# Fitting an antibody Fv to a bacterial CoA-binding domain-containing protein

The surface this antibody covers on its target, a bacterial CoA-binding domain-containing protein, is made mostly of loops. It offers lysine and arginine side chains, a small hydrophobic patch and several acidic residues.

Target sequence: MAQNPSNEVRRQLLEDAKTIAVVGLSNKPDRTSYMVSQAMQNVGYKIIPVNPVIAGETVLGEKVVASLSEIDQPVDIVDVFRRSEDMMPVAEDALKMQHKPKVFWMQQGIANEDAAKLVADQGIEVVQDMCIKVDHALLRVGK

Starting antibody: VH: QVQLVQSGAEVKKPGSSVKVSCKASGGTDLGDLFHWVRQAPGQGLEWIGRINEISGATNYNQKFKGRATITADKSTSTAYMELSSLRSEDTAVYYCARIDEYGGYALDYWGQGTLVTVSS VL: QIQLTQSPSSLSASVGDRVTITCSASSSNSYFYWYQQKPGKAPKAWIYYASSLQSGVPSRFSGSGSGTDYTLTISSLQPEDFATYYCQQLKSALFTFGGGTKVEIK

Predicted complex (target, then binder):
């Protein structure tokens, strides 16, 4: 498994980021994807929910889009709450985005070396098996 | 295990309405949505629409918009599909279906189906 | 409005035959699935993301395709594979099924 970027690199990526596209964001408030994304929103990130089955609805006050490739604004971080075995379609969709993201972030318990290699070959930083909310707090981002 | 239990078979006259129910039980791994799909005898599958039981938001196949009404009762995890102005071509098995929350967005769970027969 | 054209509508084949079913979508950039349905039963999700087999699906099944053109293949047909197969597309919260392909024993 490829190693994640260093603490200093991850801290800088989080400090520079403004917009996070969240793949697999649930509308159920008790789900990890919702709670983590809400926490990131509360610390100042713009959240773009990506979920094809609830596209057109509103989650966390933001309109849900069906796919990453439909986003027409810059996204700094693609934040993924999908099973590891479903990651290749997500990675491929990220590569179709109008604006290349800086980071492809797979949440805690999620890792896929083929998807990581695919996006890394295009100059995208990869974080695997890490909760973005916990990492933001532990790295003292913005402090 | 997840179970989707639908109401029993119905016989209706043309011009009337039918309301089919679907109660979900047996797990917390279900996505937000109840879907309705029908299948006329000897025919293919036809998606009618869906409701998000959390938000109440609906989407319909345009063919059924204006005739189908999908509702849900979150407290009982039950969805309903009402089809009005019934015609003989509405004779079909009506299924409810749901996705696995963590799955690949396919319809993973299906009810047993409810036969609705429209005849004069 | 997405349309799925599934072909053929039916076929007859013998045990051991290679079977190919096609599905063409009117629009691309979506999630694509295959379902198996046996008479008197609800459909079962069979292939996810065009090519990923559901747990318990025999390896003689495969799916391929991208964009608008998709294929389900059974490399060596077995008695339990006689069923109707449906393609299905998910795009922007809308579910669309193909017309189905009935696979019958010759």
């Amino acid at each position: 498994m490829a190693q994640n970027p260093s603490n200093e690199v991850r801290r800088q990526l989080l400090e520079d980021a403004k917009t996070i596209a969240v793949v697999g964001l649930s509308n159920k408030p008790d789900r990890t994807s919702y709670m983590v994304s809400q926490a990131m929103q509360n610390v100042g990130y713009k959240i773009i929910p990506v979920n094809p089955v609830i596209a057109g609805e509103t989650v966390l006050g933001e309109k849900v889009v069906a796919s990453l490739s439909e986003i027409d604004q810059p996204v700094d971080i693609v934040d993924v709450f999908r099973r590891s075995e479903d990651m290749m379609p997500v990675a491929e969709d990220a590569l179709k985005m109008q604006h290349k993201p800086k980071v492809f972030w797979m949440q805690q318990g999620i890792a896929n070396e083929d998807a990581a290699k695919l996006v890394a070959d295009q100059g995208i930083e990869v974080v695997q098996d890490m909760c973005i909310k916990v990492d933001h707090a532990l790295l003292r981002v913005g402090k | 295990q997840v179970q989707l239990v639908q109401s029993g078979a119905e016989v209706k006259k043309p011009g009337s309405s039918v309301k089919v129910s679907c109660k979900a039980s047996g797990g917390t791994d279900l996505g937000d949505l109840f879907h309705w799909v029908r299948q006329a005898p000897g025919q293919g599958l036809e998606w009618i629409g869906r409701i998000n039981e959390i938000s109440g938001a609906t989407n319909y196949n345009q063919k059924f918009k204006g005739r189908a009404t999908i509702t849900a009762d979150k407290s009982t995890s039950t969805a309903y599909m009402e089809l009005s102005s019934l015609r003989s071509e509405d004779t079909a098995v009506y299924y409810c279906a749901r996705i696995d929350e963590y799955g690949g967005y396919a319809l993973d769970y299906w009810g047993q189906g409810t036969l609705v027969t429209v005849s004069s | 409005q997405i349309q799925l054209t599934q072909s053929p509508s039916s076929l007859s084949a013998s045990v051991g035959d290679r079977v190919t079913i096609t599905c063409s979508a009117s629009s691309s950039n979506s999630y694509f699935y295959w379902y198996q349905q046996k008479p008197g039963k609800a459909p079962k999700a069979w292939i996810y993301y065009a090519s990923s087999l559901q747990s318990g699906v025999p390896s003689r099944f495969s799916g391929s395709g991208s964009g608008t053109d998709y294929t389900l293949t059974i490399s060596s047909l077995q008695p339990e594979d006689f069923a109707t197969y449906y393609c299905q597309q998910l795009k922007s919260a809308l579910f669309t099924f193909g017309g189905g392909t009935k696979v019958e024993i010759k």

Numbering runs sequentially along each chain, and antibody residues are marked heavy or light. All structures here are computer models, and the effects on binding are predicted from them, not measured.

## Design 1: heavy Y102D

Heavy Y102, in CDR-H3, has a backbone hydrogen bond with target R83. What does aspartate do in its place?

Prediction: The replacement is predicted to stabilize the complex and is carried forward. Heavy D102 trades that bond for a salt bridge with target R31, suggesting that negative charge suits this basic loop.

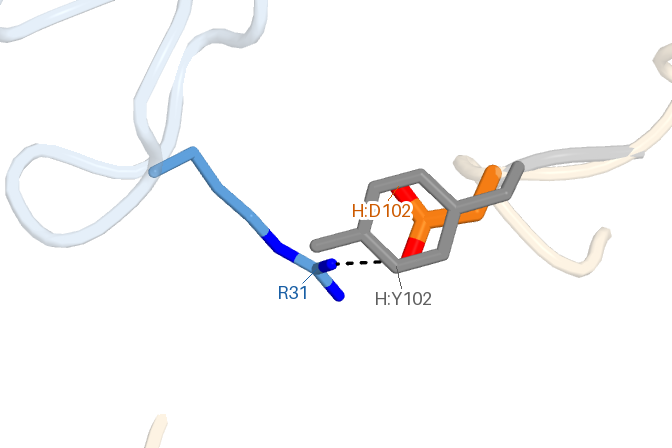
Heavy Y102D beside target R31, with the old side chain gray, the new one orange and the target blue. Here and below, any dashes link polar atoms that lie close in one sampled model; the description keeps to bonds found in a majority of the models.

## Design 2: heavy G31D and light L90I

Heavy G31 in CDR-H1 grazes target K28, while light L90 in CDR-L3 rests on target P52 and V53. How do aspartate and isoleucine compare?

Prediction: The pair is predicted to be neutral and is not kept. Both new residues retain the old contacts, and the aspartate forms no salt bridge. Light F95 gains contact with target V53, perhaps offsetting the loss of heavy E101's salt bridge to target K28 and heavy Y105's hydrogen bond to target R82.

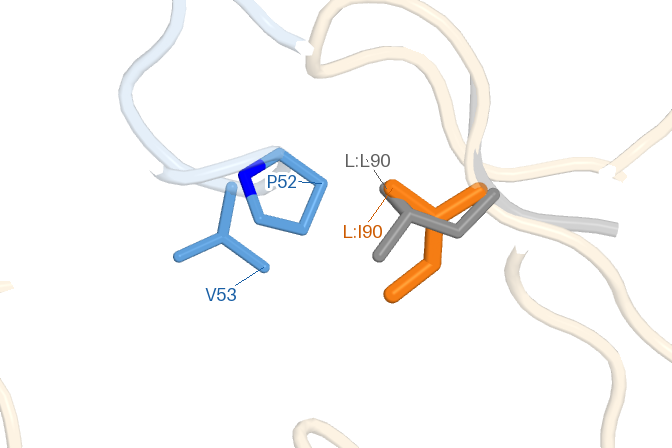
Light L90I with target P52 and V53.

## Design 3: heavy N52K and G103S

Heavy N52 in CDR-H2 hydrogen-bonds to target E57, and heavy G103 in CDR-H3 has a backbone hydrogen bond with target R82. What follows from lysine and serine?

Prediction: The modelled interaction gets far weaker, so both are dropped. The antibody has no reliable placement, leaving no contacts to explain the result or separate the replacements.

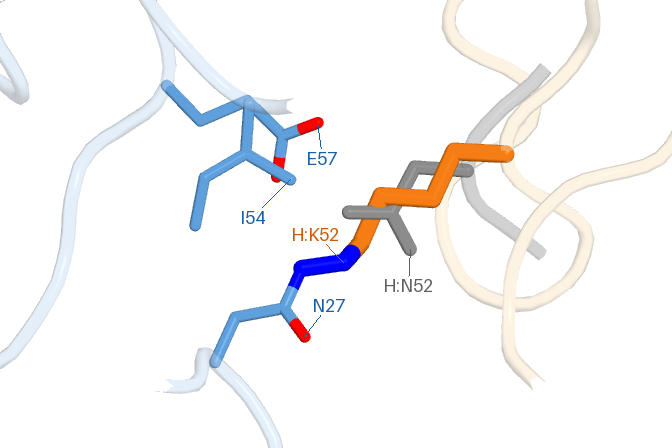
Heavy N52K with target N27, I54 and E57.

## Design 4: heavy N52K and E101Q

Heavy N52 bonds to target E57, while heavy E101 in CDR-H3 has a hydrogen bond to target S26 and a salt bridge to target K28. What if they become lysine and glutamine?

Prediction: This design is predicted to bind worse and is set aside. Heavy K52 forms a salt bridge with target E57, but heavy Q101 only brushes target N27 and R82. Heavy D32 loses its salt bridge and heavy L33 its hydrophobic contacts. The new charge pair apparently cannot repay these losses, though either replacement could cause them.

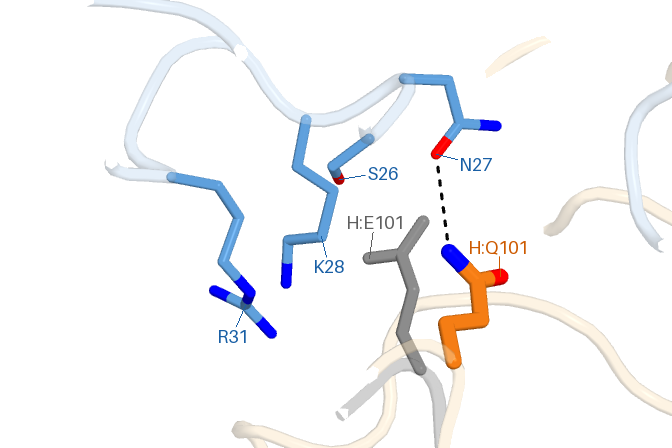
Heavy E101Q with target S26, N27, K28 and R31.

## Design 5: heavy Y105V

Heavy Y105 in CDR-H3 lies against target P52, V53 and R82, and hydrogen-bonds to that arginine. How does valine fare?

Prediction: It is predicted to be strongly deleterious, and tyrosine stays. No dependable binding geometry emerges. Valine, short and without a hydroxyl, probably cannot span the hydrophobic patch and the arginine.

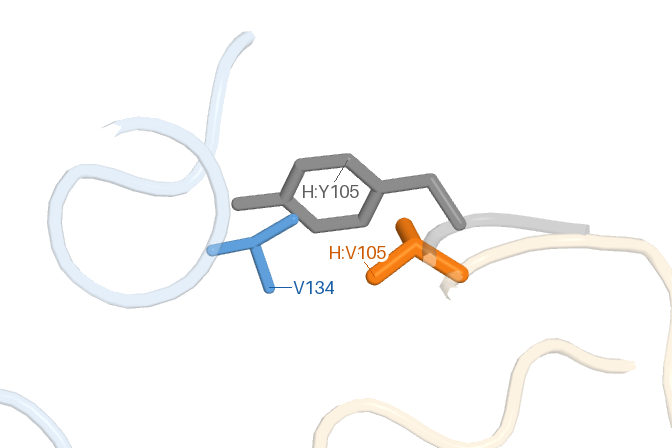
Heavy Y105V with target V134, the earlier antibody superimposed on the new pose.

## Design 6: heavy G103W

Heavy G103 meets target R82 through a backbone hydrogen bond. What is the effect of tryptophan?

Prediction: The calculation disfavors it, so glycine remains. Heavy W103 lies against target R83 and shifts its backbone bond there, while heavy Y105 loses its hydrogen bond to target R82. Glycine may permit a loop shape that side chains disturb, which would also fit design 3.

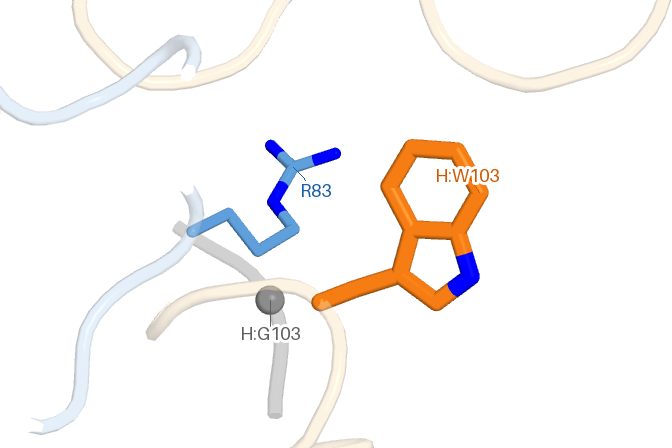
Heavy G103W with target R83.

## Design 7: heavy D102S and light S52E

Heavy D102 pairs with target R31, and light S52 in CDR-L2 skims target E85. What do serine and glutamate bring?

Prediction: They are predicted to destabilize the complex greatly and are discarded. Heavy S102 has a backbone hydrogen bond with target R83 in place of the salt bridge, and heavy E101 loses its bridge to target K28. Light E52 finds no lasting partner. Lost charge pairing and repulsion from target E85 are both plausible causes.

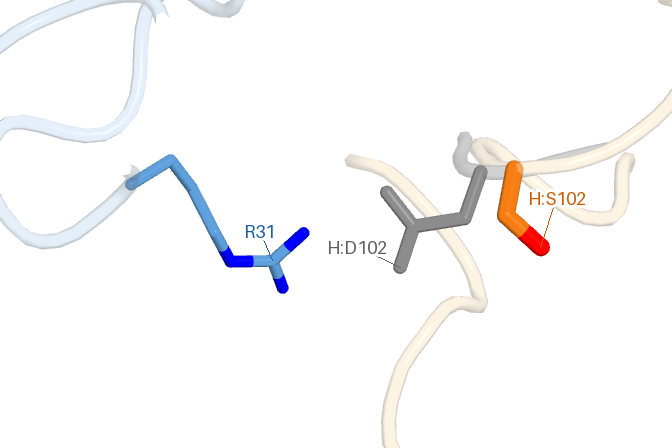
Heavy D102S with target R31.

## Design 8: heavy G104S and light S30K

Heavy G104 in CDR-H3 grazes target R82, R83 and D86, while light S30 in CDR-L1 has no consistent contact. What happens with serine and lysine?

Prediction: The pair is predicted to be beneficial, and this becomes the best design so far. Heavy S104 remains in faint contact, whereas light K30 reaches target P89 and E92. The longer, positive side chain may suit this acidic helical region, although neither replacement is tested alone.

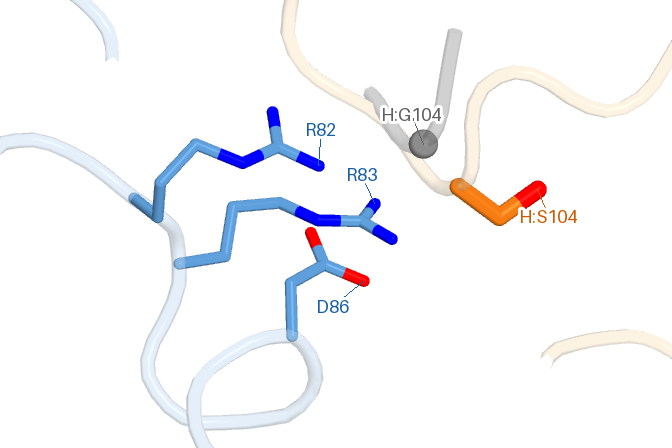
Heavy G104S with target R82, R83 and D86.

## Design 9: heavy D102E

Heavy D102 forms a salt bridge with target R31. Does a longer acid change matters?

Prediction: The modelled interaction is about as strong as before, so aspartate stays. Glutamate makes the same bridge, suggesting that either length serves. A new backbone hydrogen bond between light S28 and target K96 brings no evident gain.

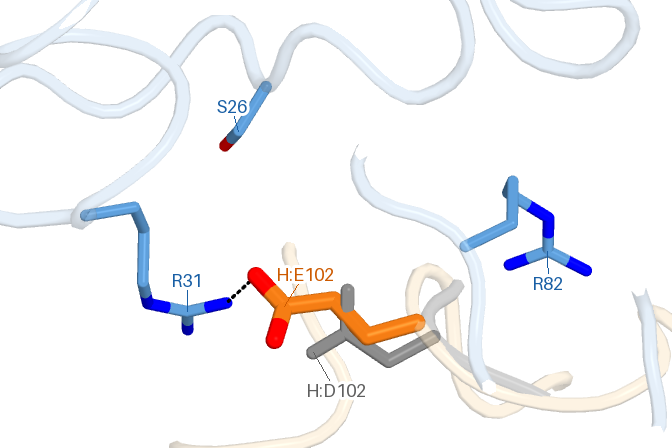
Heavy D102E with target S26, R31 and R82.

## Design 10: heavy R50F and light Y49E

Heavy R50 in CDR-H2 forms a salt bridge with target E57. Light Y49 in CDR-L2 hydrogen-bonds to target R82 and D86 and rests on target D86 and P89. How do phenylalanine and glutamate perform?

Prediction: The design is predicted to bind far worse and is dropped. Its placement is too uncertain to read contacts from. Phenylalanine cannot form a salt bridge and glutamate may repel target D86, so either could be responsible.

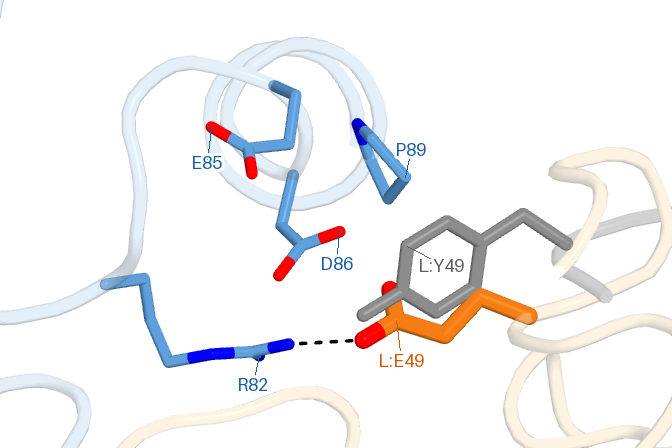
Light Y49E with target R82, E85, D86 and P89.

## Design 11: heavy S104I

Heavy S104 lightly touches target R82, R83 and D86. What does a branched hydrophobic side chain do here?

Prediction: Isoleucine is predicted to be neutral and is not adopted. It touches the same residues just as lightly, while light K30 adds contact with target D93. This side chain seems to contribute little directly.

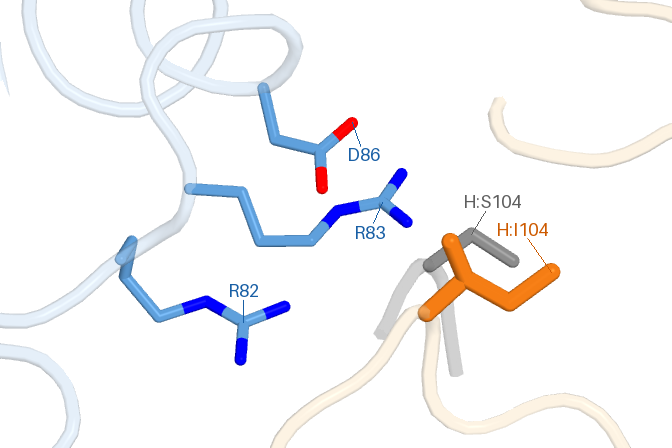
Heavy S104I with target R82, R83 and D86.

## Design 12: heavy D32N and D102Y

Heavy D32 in CDR-H1 forms a salt bridge with target K28, as heavy D102 does with target R31. What results from asparagine and tyrosine?

Prediction: The calculation shows no clear preference, and the best design so far stands. Heavy N32 hydrogen-bonds to target N27, while heavy Y102 bonds to target S26 and leans on target R31. These contacts may compensate for the bridges, so an acid at heavy 102 does not appear essential.

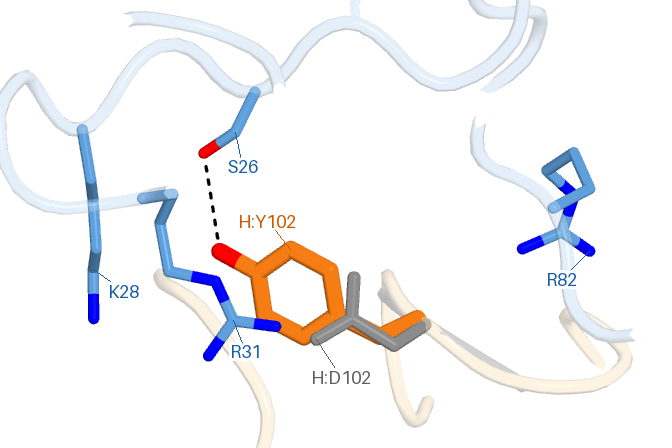
Heavy D102Y with target S26, K28, R31 and R82.

## Design 13: heavy R50Y

Heavy R50 pairs its positive charge with target E57. How does tyrosine compare?

Prediction: The modelled interaction gets weaker, and arginine is retained. Heavy Y50 hydrogen-bonds to target E57, and light K30 gains a salt bridge with target E92. A neutral donor seems a poor substitute for the charge at heavy 50, consistent with design 10.

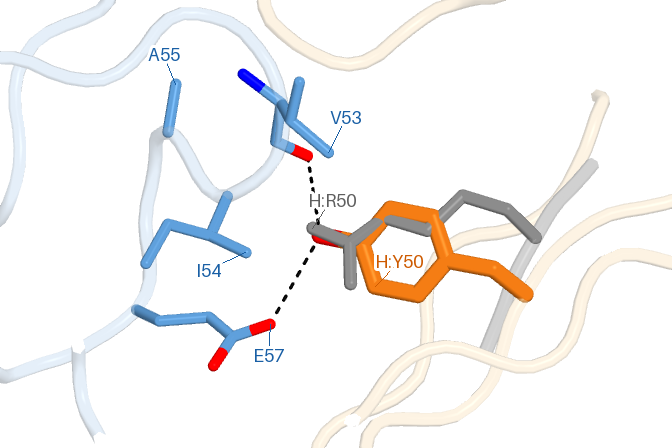
Heavy R50Y with target V53, I54, A55 and E57.

## Design 14: heavy I54L and D102E

In the best design so far, heavy I54 in CDR-H2 has no persistent contact, and heavy D102 pairs with target R31. What do leucine and glutamate do together?

Prediction: The calculation favors them, and both are carried forward. Heavy L54 settles against target N27 and K28, while heavy E102 keeps the salt bridge. Because glutamate alone is neutral in design 9, leucine probably supplies the gain, its different branching perhaps fitting this loop more closely.

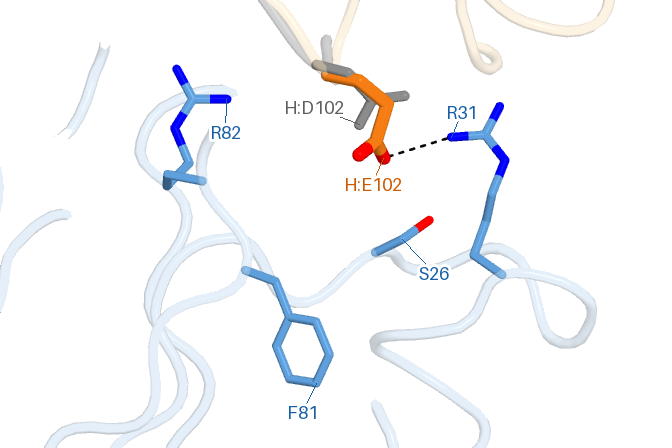
Heavy D102E with target S26, R31, F81 and R82.

## Design 15: heavy N52Q and light A93L

Heavy N52 hydrogen-bonds to target E57, and light A93 in CDR-L3 bonds backbone to backbone with target P52. What if both side chains grow?

Prediction: The pair is predicted to be strongly deleterious and is not kept. Heavy Q52 still bonds to target E57. Light L93 touches target V53, I54 and A55 but loses the backbone bond. Heavy R50 and E101 gain polar contacts, while heavy D29, D32 and L33 lose links to target R31, N27 and I54, respectively. Added bulk at either site may shift the antibody and unseat CDR-H1.

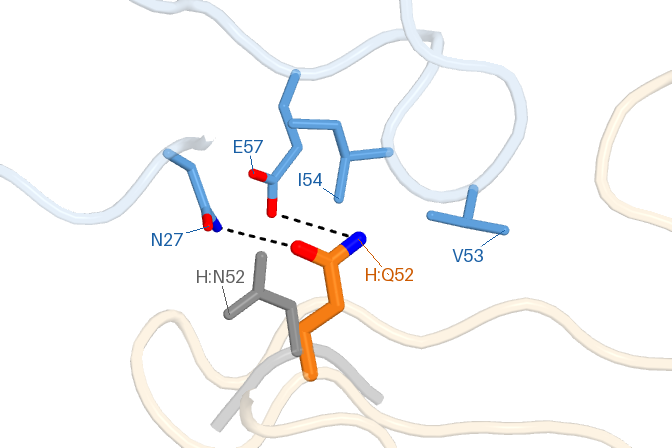
Heavy N52Q with target N27, V53, I54 and E57.

## Design 16: heavy L33V and light K30F

Heavy L33 in CDR-H1 covers target V53 and I54, while light K30 touches target P89 and forms a salt bridge with target D93. How do valine and phenylalanine fare?

Prediction: Computed binding is essentially unchanged, and neither is adopted. Heavy V33 reaches only target V53, while light F30 spreads across target P89, E92, D93 and K96 without a salt bridge. Heavy E101 gains polar contacts as heavy L54 and light L90 lose some packing, so gains and losses may cancel.

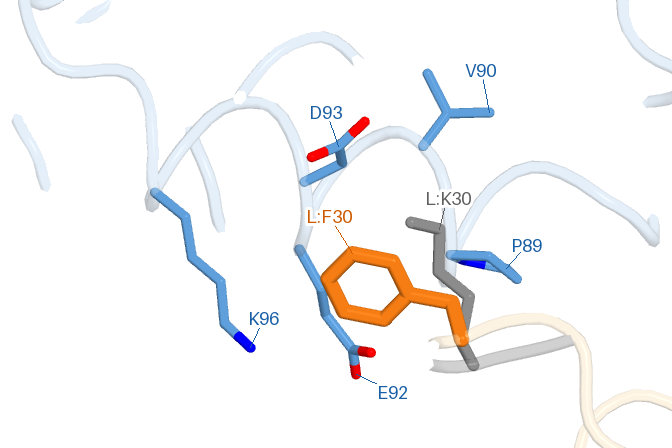
Light K30F with target P89, V90, E92, D93 and K96.

## Design 17: heavy G31D and D32N

Heavy G31 skims target K28 and R31. Heavy D32 hydrogen-bonds to target N27 and forms a salt bridge with target K28. What happens when the acid moves one position earlier?

Prediction: The move is predicted to destabilize the complex and is dropped. Heavy N32 keeps the hydrogen bond, but heavy D31 only grazes target K28 and V53, leaving the bridge unreplaced. Despite new hydrogen bonds elsewhere, heavy L54 loses its packing and heavy D29 its bond to target R31. Each replacement appears earlier in a neutral pair, so the cost may depend on context.

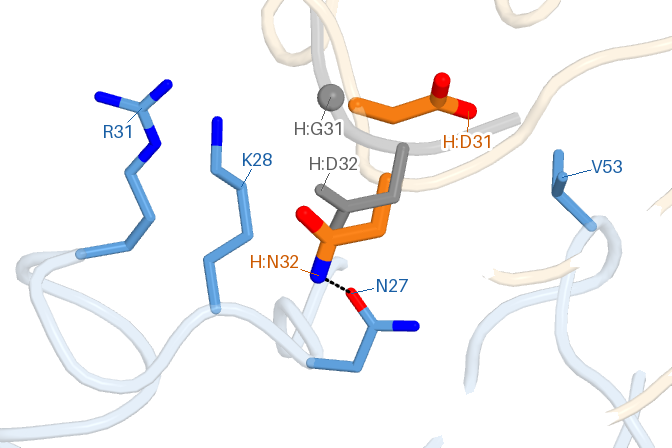
Heavy G31D and D32N with target N27, K28, R31 and V53.

## The resulting antibody

Design 14 is the best overall and is predicted to bind far better than the start, with a confidently modelled interface. It carries heavy I54L, Y102E and G104S, plus light S30K.

Final antibody: VH: QVQLVQSGAEVKKPGSSVKVSCKASGGTDLGDLFHWVRQAPGQGLEWIGRINELSGATNYNQKFKGRATITADKSTSTAYMELSSLRSEDTAVYYCARIDEEGSYALDYWGQGTLVTVSS VL: QIQLTQSPSSLSASVGDRVTITCSASSSNKYFYWYQQKPGKAPKAWIYYASSLQSGVPSRFSGSGSGTDYTLTISSLQPEDFATYYCQQLKSALFTFGGGTKVEIK

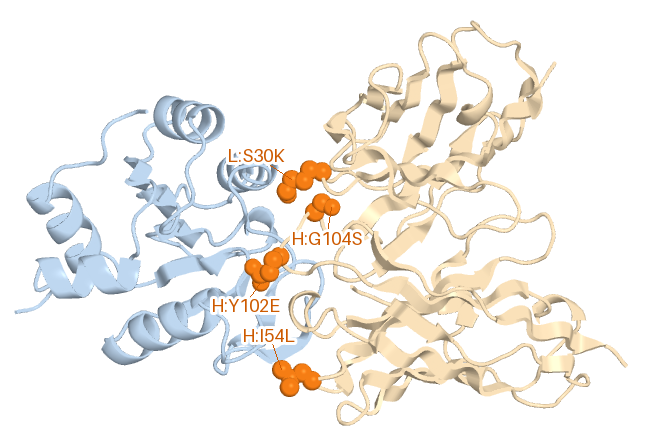
The whole final complex, with the target pale blue, the antibody pale orange and side chains that differ from the start as orange spheres.

## What this target wants

The predictions favor tyrosine at heavy 105, spanning target P52, V53 and R82, and glycine at heavy 103. Around target E57 they favor a positive arginine at heavy 50. Asparagine at heavy 52, tyrosine at light 49 and alanine at light 93 also look worth keeping, though that evidence comes from paired replacements.

Along the target's basic loop, the calculations support either acid at heavy 102 facing target R31, leucine at heavy 54 against target N27 and K28, and aspartate at heavy 32, although uncharged contacts can sometimes stand in for the salt bridges. A long side chain at light 30, lysine or phenylalanine, reaches the helix around target P89, while heavy 104 appears tolerant.

The predictions disfavor shrinking heavy 105, enlarging heavy 103 and removing the charge at heavy 50. They also warn against trusting a new contact when the same design loses established ones elsewhere.